A methionine on one of the target's helices is the landmark of this site, offering a flexible, nonpolar side chain beside a lysine and an arginine. The rest of the site lies mostly along another helix, which runs from a cluster of glutamates past a leucine into a loop. The target is a Bacillaceae protein annotated as group-specific protein, and the binder is a 64-residue, three-helix minibinder.

Target sequence: MENIDKDIEKFLEILNAVENSWNTDVLEKIAYGTIFFKCLQDTNDNKHYLKCLIQDSLSIVDSLCQKSQRYFYFILRSYIENFFRALLQLEDTDATGVMKLLRNGKKIIEKYDEISGLYEKIEEAYSECCLFVHSNIDSGDEINEFLKAILERNDFEDSGNTNAFLERFSEILDISIVIFLTCHTEMVDSSFYRRKDILKKILSEKNQEIFRKQLIAN

Starting binder: MSGRQKRLRAYVRQQFEQLMRDFPELPEFLEEAGAVINVYARQGRPDIADYARELREEFARRYQ

Predicted complex (target, then binder):
């Protein structure tokens, strides 16, 4: 974490070796957002869902390397579920069903005027994932032909489509950060104690302003 | 009705079965079912939203 610029540079090197048409600015945003949650994981006793969220974030990028829309939507759905579990600070043994999970997340988010509209954006993304996964079930009569089709699948023939999905995830990640820093301002402040220069690099100017306002109000 | 549409309807029905399990009291079920319907409407899926409205009425009758 002390060499965040080197970490970002390495992240980009790894991904550019796999795919050379990325929108580099969007990749950087994703890297910074992942580091945000990594810093929280490193300083928080309740680590499980933060760890899951980080793994899902990286796996979403990998799904685009694998050229799979189905993989993208499966993992994004998991990301959103794990985000709400982390937001609600649930234990890893919690058995709350998804519908109640979303309702509880909505109630927390709606306490803050600054982010109240953001729940609906995540809710729509979650529904999009579910509809895609349940409506796009491929099957073949012959298992080996189906396996070949899966291995050769390229859902992203145009690099613009890849970047559109990357931007979609970057948007959801940014919303996740804004909601988390608003709802858990003290946890975020504590996690970046003596590292506020890193936080300034991670957060957009808009998100930095929201964070400052929340610190004053508390 | 297409195979894809049948799978989508089956998923929505499963979604409402889960709503009933998560929200055993009728007022909360109606509120959450309404939220589901609104999401489908905002996504430009009136076919799914209409089916969800039918399910809301169907499932509401199961409550005592």
């Amino acid at each position: 974490m002390e060499n965040i610029d080197k970490d970002i540079e390495k992240f980009l090197e790894i991904l550019n070796a796999v795919e050379n048409s990325w929108n580099t600015d969007v990749l950087e945003k994703i890297a910074y957002g992942t580091i945000f949650f990594k810093c929280l994981q490193d300083t928080n006793d309740n680590k499980h869902y933060l760890k899951c969220l980080i793994q899902d974030s990286l796996s979403i990028v990998d799904s685009l390397c694998q050229k799979s829309q189905r993989y993208f939507y499966f993992i994004l759905r998991s990301y959103i579920e794990n985000f709400f579990r982390a937001l609600l600070q649930l234990e890893d043994t919690d058995a709350t069903g998804v519908m109640k999970l979303l309702r509880n997340g909505k109630k927390i988010i709606e306490k803050y005027d600054e982010i109240s509209g953001l729940y609906e954006k995540i809710e729509e993304a979650y529904s999009e994932c579910c509809l895609f996964v349940h409506s796009n079930i491929d099957s073949g009569d012959e298992i080996n032909e189906f396996l070949k089709a899966i291995l050769e699948r390229n859902d992203f023939e145009d690099s613009g489509n890849t970047n559109a999905f990357l931007e979609r995830f970057s948007e959801i990640l940014d919303i996740s950060i804004v909601i988390f820093l608003t709802c858990h301002t003290e946890m975020v402040d504590s996690s970046f104690y003596r590292r506020k220069d890193i936080l300034k690099k991670i957060l957009s100017e808009k998100n930095q302003e929201i964070f400052r306002k929340q610190l004053i109000a508390n | 009705m297409s195979g894809r549409q049948k799978r989508l309807r089956a998923y929505v029905r499963q979604q409402f079965e889960q709503l009933m399990r998560d929200f055993p009291e009728l007022p909360e079920f109606l509120e959450e079912a309404g939220a589901v319907i609104n999401v489908y409407a905002r996504q430009g899926r009136p076919d799914i939203a209409d089916y969800a409205r039918e399910l809301r009425e169907e499932f509401a009758r199961r409550y005592q």

All the structures and binding effects here are computed, and none has been measured. Each design adds one mutation to the template, meaning the best binder so far.

## Design 1: position 15

We begin in helix 1 with isoleucine in place of Gln15, which rests against the target's Met99. The predicted verdict is detrimental, so glutamine stays. The variant cannot be placed reliably on the target. Isoleucine is hydrophobic, but its branch close to the backbone may fit this helical position poorly.

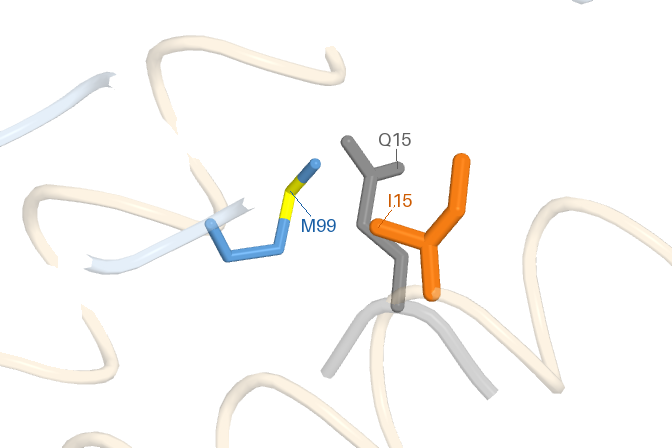
Isoleucine (orange) in place of Gln15 (gray), with the target's Met99 in blue. Throughout, dashed lines are the polar contacts of just the one model drawn; the text follows the consensus of the predictions, so the two can differ.

## Design 2: position 32

Aspartate in place of Glu32 shortens a helix 2 side chain that lies against the target's Arg103 and forms a salt bridge with it. Computationally, this binder compares unfavorably with the template and is set aside. No dependable complex emerges. Since the charge is unchanged, lost reach is a likely cause.

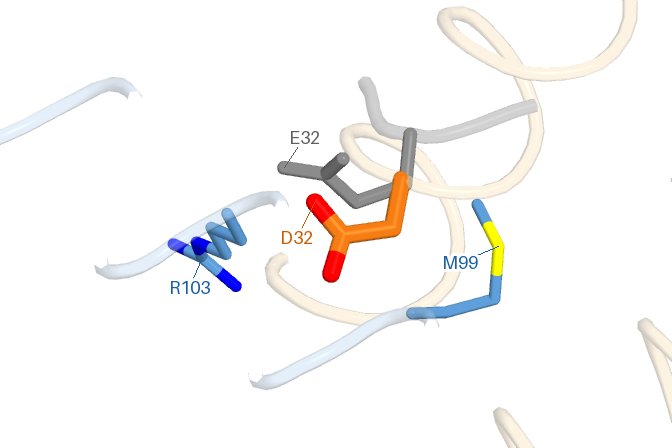
Aspartate in place of Glu32, with the target's Met99 and Arg103.

## Design 3: position 43

Next is histidine in place of Gln43, a helix 2 residue that hydrogen-bonds to the target's Ser127 and the backbone of Glu124. The binder is predicted to underperform the template, which stays. Its binding geometry is uncertain, but a rigid ring may not fit where a flexible chain does.

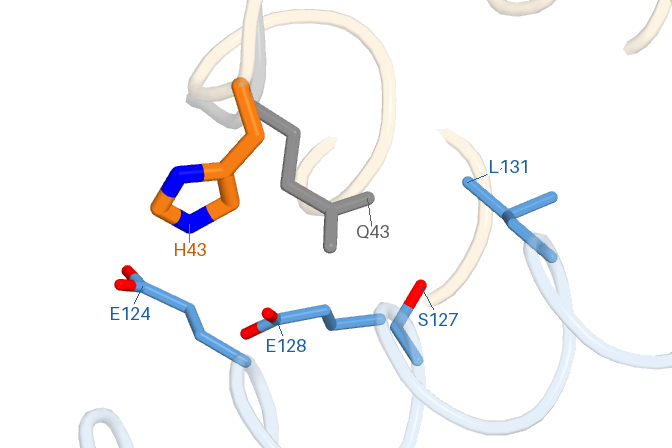
Histidine in place of Gln43, overlaid on the template's pose, with the target's Glu124, Ser127, Glu128 and Leu131.

## Design 4: position 4

Lysine in place of Arg4 keeps the positive charge near the start of helix 1, where arginine touches and hydrogen-bonds to the target's Ser135. The computed effect is inconsequential, and the template is unchanged. Lysine still meets Ser135 without the hydrogen bond, which suggests that bond contributes little.

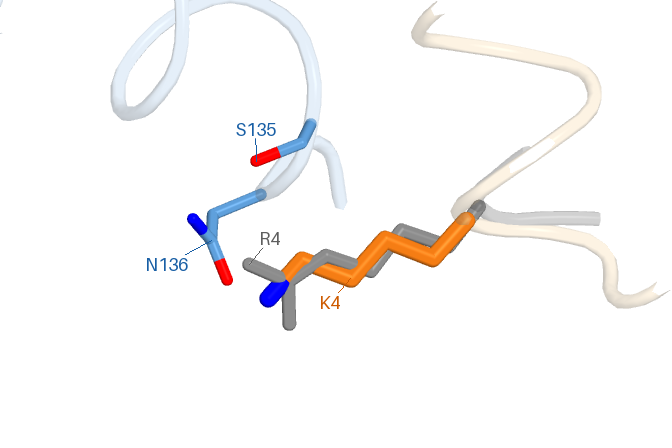
Lysine in place of Arg4, with the target's Ser135 and Asn136.

## Design 5: position 11

Leucine in place of Tyr11 removes a helix 1 ring that sits against the target's Cys130, Leu131 and His134. Modelled binding is less favorable than the template's, so tyrosine stays. There is no trustworthy arrangement to inspect, though leucine probably cannot cover the same surface as a broad, flat ring.

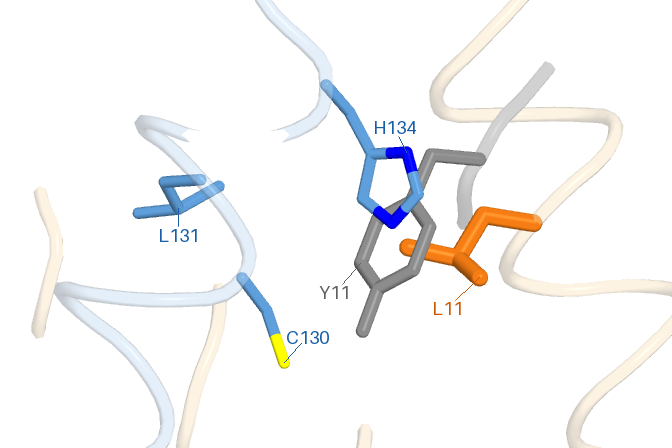
Leucine in place of Tyr11, with the target's Cys130, Leu131 and His134.

## Design 6: position 43

Leucine in place of Gln43 removes the amide that hydrogen-bonds to the target's Ser127 and Glu124 backbone. With it, the binder is predicted to outperform the template and takes over that role.

Leucine nestles against the same residues, while the binder's Arg7 gains contact with the target's Ser135 and Asn136, including a hydrogen bond to the Asn136 backbone. Interface hydrogen bonds must repay the cost of shedding water, so nonpolar contact may be the better bargain at position 43. The Arg7 contacts could also contribute.

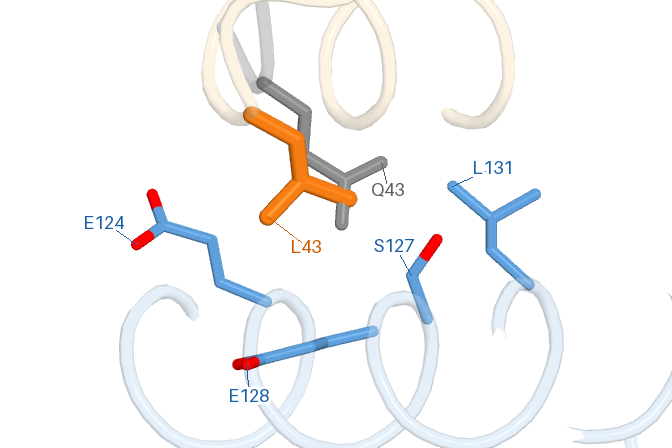
Leucine in place of Gln43, with the target's Glu124, Ser127, Glu128 and Leu131.

## Design 7: position 28

Here we have methionine in place of Glu28, a helix 2 residue that only grazes the target's Arg103. The predicted verdict is strongly detrimental, and glutamate stays. The variant finds no convincing position on the target. So slight a contact does not explain the loss, although longer-range attraction to Arg103 may matter.

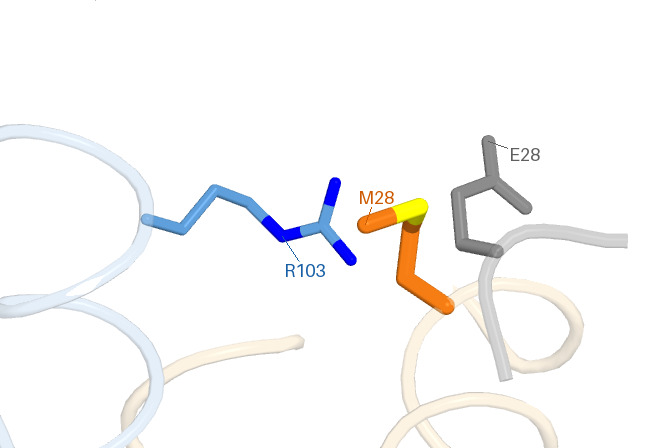
Methionine in place of Glu28, with the target's Arg103.

## Design 8: position 4

Glutamate in place of Arg4 reverses the charge of a residue that, in this template, simply leans on the target's Ser135. Computationally, the binder compares favorably and becomes the new template.

Glu4 keeps that contact, and the binder's Gln18 now reaches the target's Met99. The local contacts offer no clear explanation. Since lysine made little difference, charge is a plausible factor: an acid could stabilize the amino-terminal end of a helix rich in basic residues.

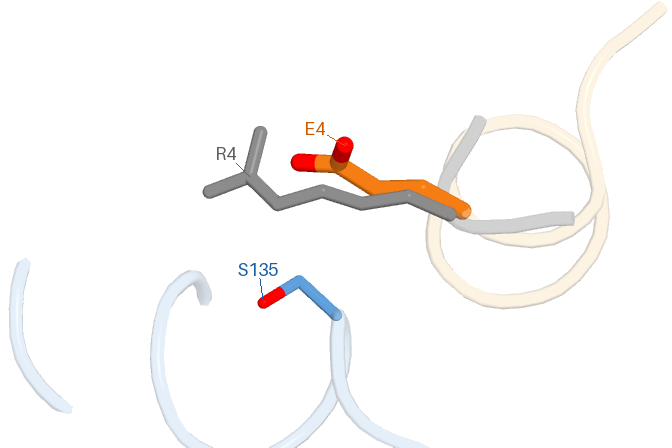
Glutamate in place of Arg4, with the target's Ser135.

## Design 9: position 22

Glutamate in place of Asp22 lengthens the acid at the end of helix 1. The aspartate touches the target's Gly97, Met99 and Lys100 and hydrogen-bonds to the backbone of Met99 and Lys100. With glutamate, the binder is predicted to outperform the template by a wide margin, and the mutation is carried forward.

Glu22 lies against Gly97 and Met99, and its hydrogen bonds to the target's backbone now span Val98, Met99 and Lys100. Its own backbone also bonds to Lys100. The first turn of a helix exposes unpaired NH groups, and the extra methylene probably lets the carboxylate cap this target helix more fully.

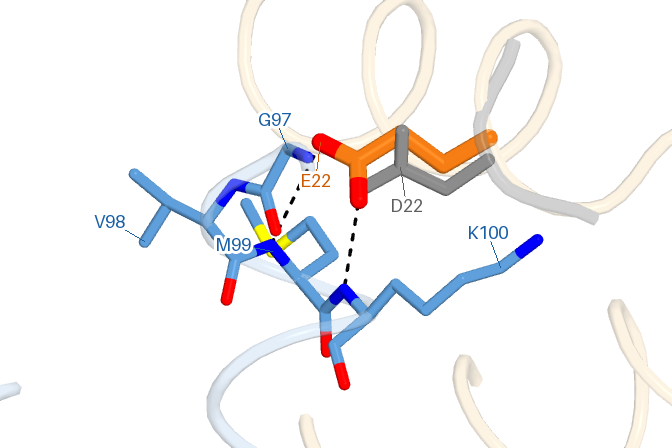
Glutamate in place of Asp22, with the target's Gly97, Val98, Met99 and Lys100.

## Design 10: position 11

Threonine in place of Tyr11 shrinks a side chain that now contacts the target's Cys130 and His134. The computed verdict is strongly detrimental, so the template stands. Threonine still reaches both, but the binder's Glu4 and Leu8 lose touch with the target's Ser135. Together with the leucine result, this suggests the ring helps seat helix 1.

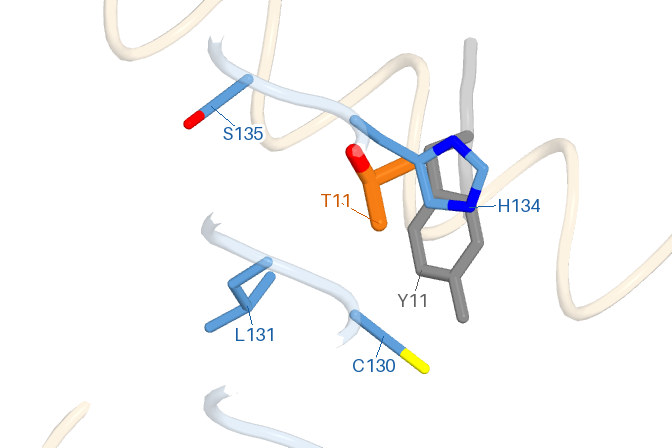
Threonine in place of Tyr11, with the target's Cys130, Leu131, His134 and Ser135.

## Design 11: position 19

Phenylalanine in place of Leu19 enlarges a helix 1 residue that presses on the target's Met99. Predicted binding is far less favorable than the template's, and leucine stays. No reliable complex is obtained. The ring may be too bulky for a space already ringed by binder side chains.

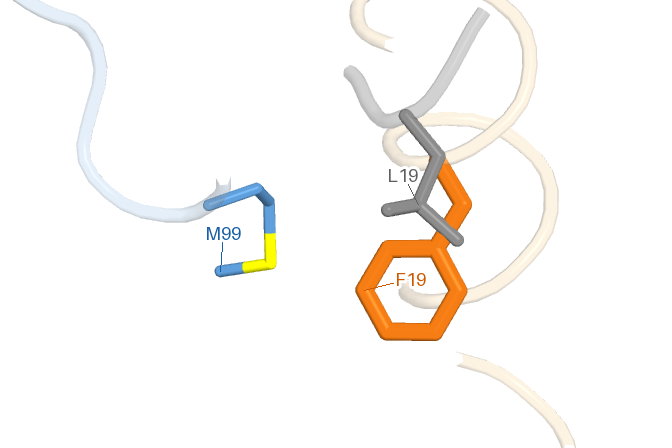
Phenylalanine in place of Leu19, with the target's Met99.

## Design 12: position 4

Tryptophan in place of Glu4 puts a large aromatic where the acid touches the target's Ser135. The binder is predicted to fall far short of the template and is dropped. Its placement is unresolved. Losing the acid may hurt, and tryptophan may also crowd a loop that accommodates flexible arginine, lysine and glutamate.

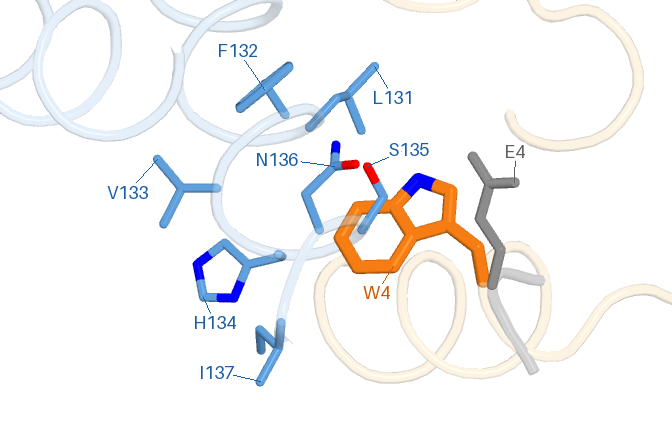
Tryptophan in place of Glu4, overlaid on the template's pose, with target residues Leu131 through Ile137.

## Design 13: position 40

Phenylalanine in place of Tyr40 removes only the hydroxyl from a helix 2 ring resting on the target's Leu131. The predicted effect is strongly detrimental, so tyrosine is kept. The variant has no well-defined binding mode, and the contacts do not explain why, since Tyr40 shows no hydrogen bond to the target.

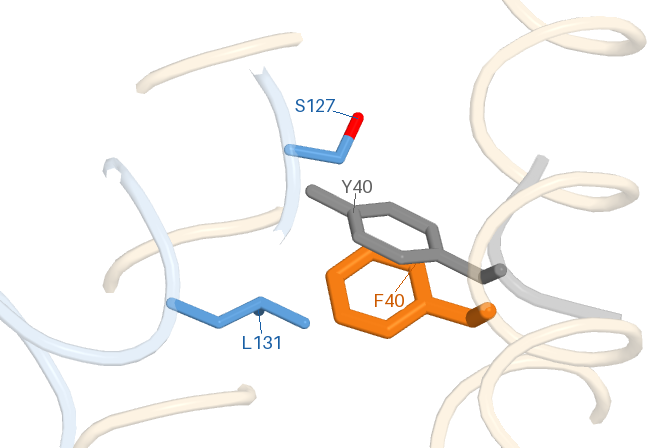
Phenylalanine in place of Tyr40, with the target's Ser127 and Leu131.

## Design 14: position 32

Glutamine in place of Glu32 keeps the length but removes the charge that pairs with the target's Arg103. Computationally, this binder compares very unfavorably with the template, which stays. No credible docking results. Read alongside the aspartate design, this suggests the salt bridge needs both charge and reach.

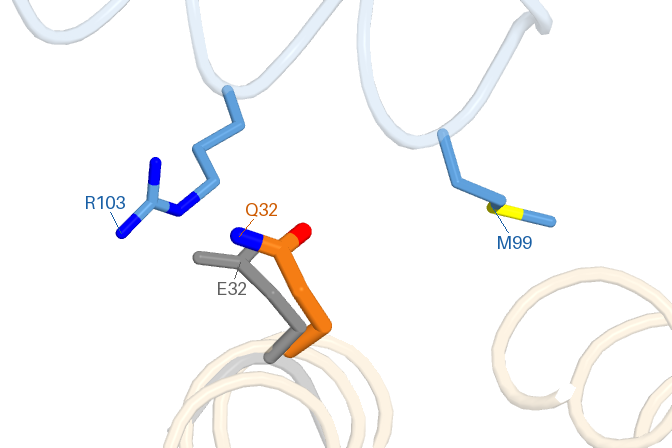
Glutamine in place of Glu32, overlaid on the template's pose, with the target's Met99 and Arg103.

## Design 15: position 23

Tyrosine in place of Phe23 adds a hydroxyl in the loop after helix 1, where the ring contacts the target's Met99, Lys100 and Arg103. The binder is predicted to underperform badly, so phenylalanine stays.

Tyrosine retains only the Arg103 contact. The binder's Glu22 also loses its contact with Gly97 and its hydrogen bonds to the Val98 and Met99 backbone. Making room for the hydroxyl probably shifts the loop and disturbs the neighboring helix cap.

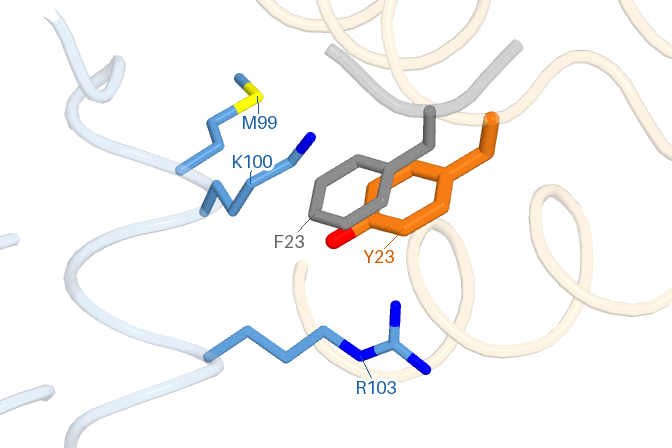
Tyrosine in place of Phe23, with the target's Met99, Lys100 and Arg103.

## Design 16: position 43

Aspartate in place of Leu43 puts a short acid where leucine lies against the target's Glu124, Ser127 and Glu128. The computed verdict is strongly detrimental, and leucine remains. The complex cannot be modelled with confidence, but repulsion from those glutamates and lost nonpolar contact are likely causes.

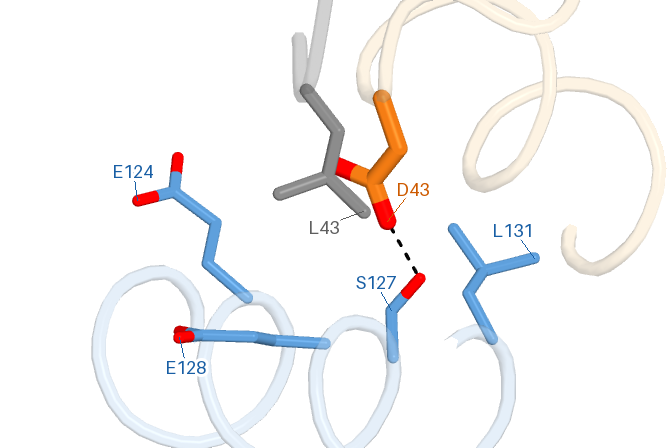
Aspartate in place of Leu43, with the target's Glu124, Ser127, Glu128 and Leu131.

## What the predictions favor

The best of the series is design 9, with glutamate in place of Arg4, glutamate in place of Asp22 and leucine in place of Gln43. Its predicted binding ranks far above the starting binder's, and its interface is modelled with confidence.

Final binder: MSGEQKRLRAYVRQQFEQLMREFPELPEFLEEAGAVINVYARLGRPDIADYARELREEFARRYQ

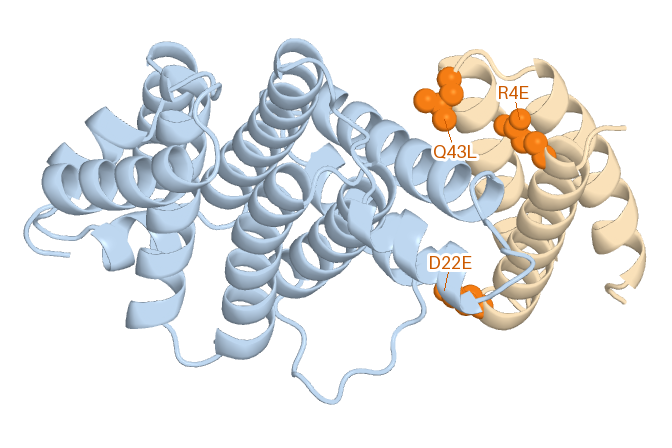
The final complex, with the target in pale blue, the binder in pale orange and the mutated side chains Glu4, Glu22 and Leu43 as orange spheres.

Around the target's Met99, the predictions favor a close fit from the binder's Gln15, Leu19 and Phe23, with Glu22 reaching the backbone at the start of that target helix. The target's Arg103 calls for acids: the binder's Glu28, Glu31 and Glu32 form salt bridges with it in the final model, though Glu31 is untested.

Along the other target helix, the predictions favor the binder's Tyr11 against Cys130 and His134, Tyr40 against Leu131, and nonpolar Leu43 against Glu124, Ser127 and Glu128. The binder's Arg42, also untested, pairs with the target's Glu123 and Glu124. At binder position 4, glutamate does best of the residues tried.

The changes to avoid, by these predictions, are neutralizing Glu28 or Glu32, shortening Glu32, replacing Tyr11 with a smaller nonaromatic residue, and using isoleucine at 15, a bulky ring at 4 or 19, or histidine or aspartate at 43. Nor are phenylalanine and tyrosine interchangeable here, as the modelled interface favors the hydroxyl at position 40 and its absence at 23.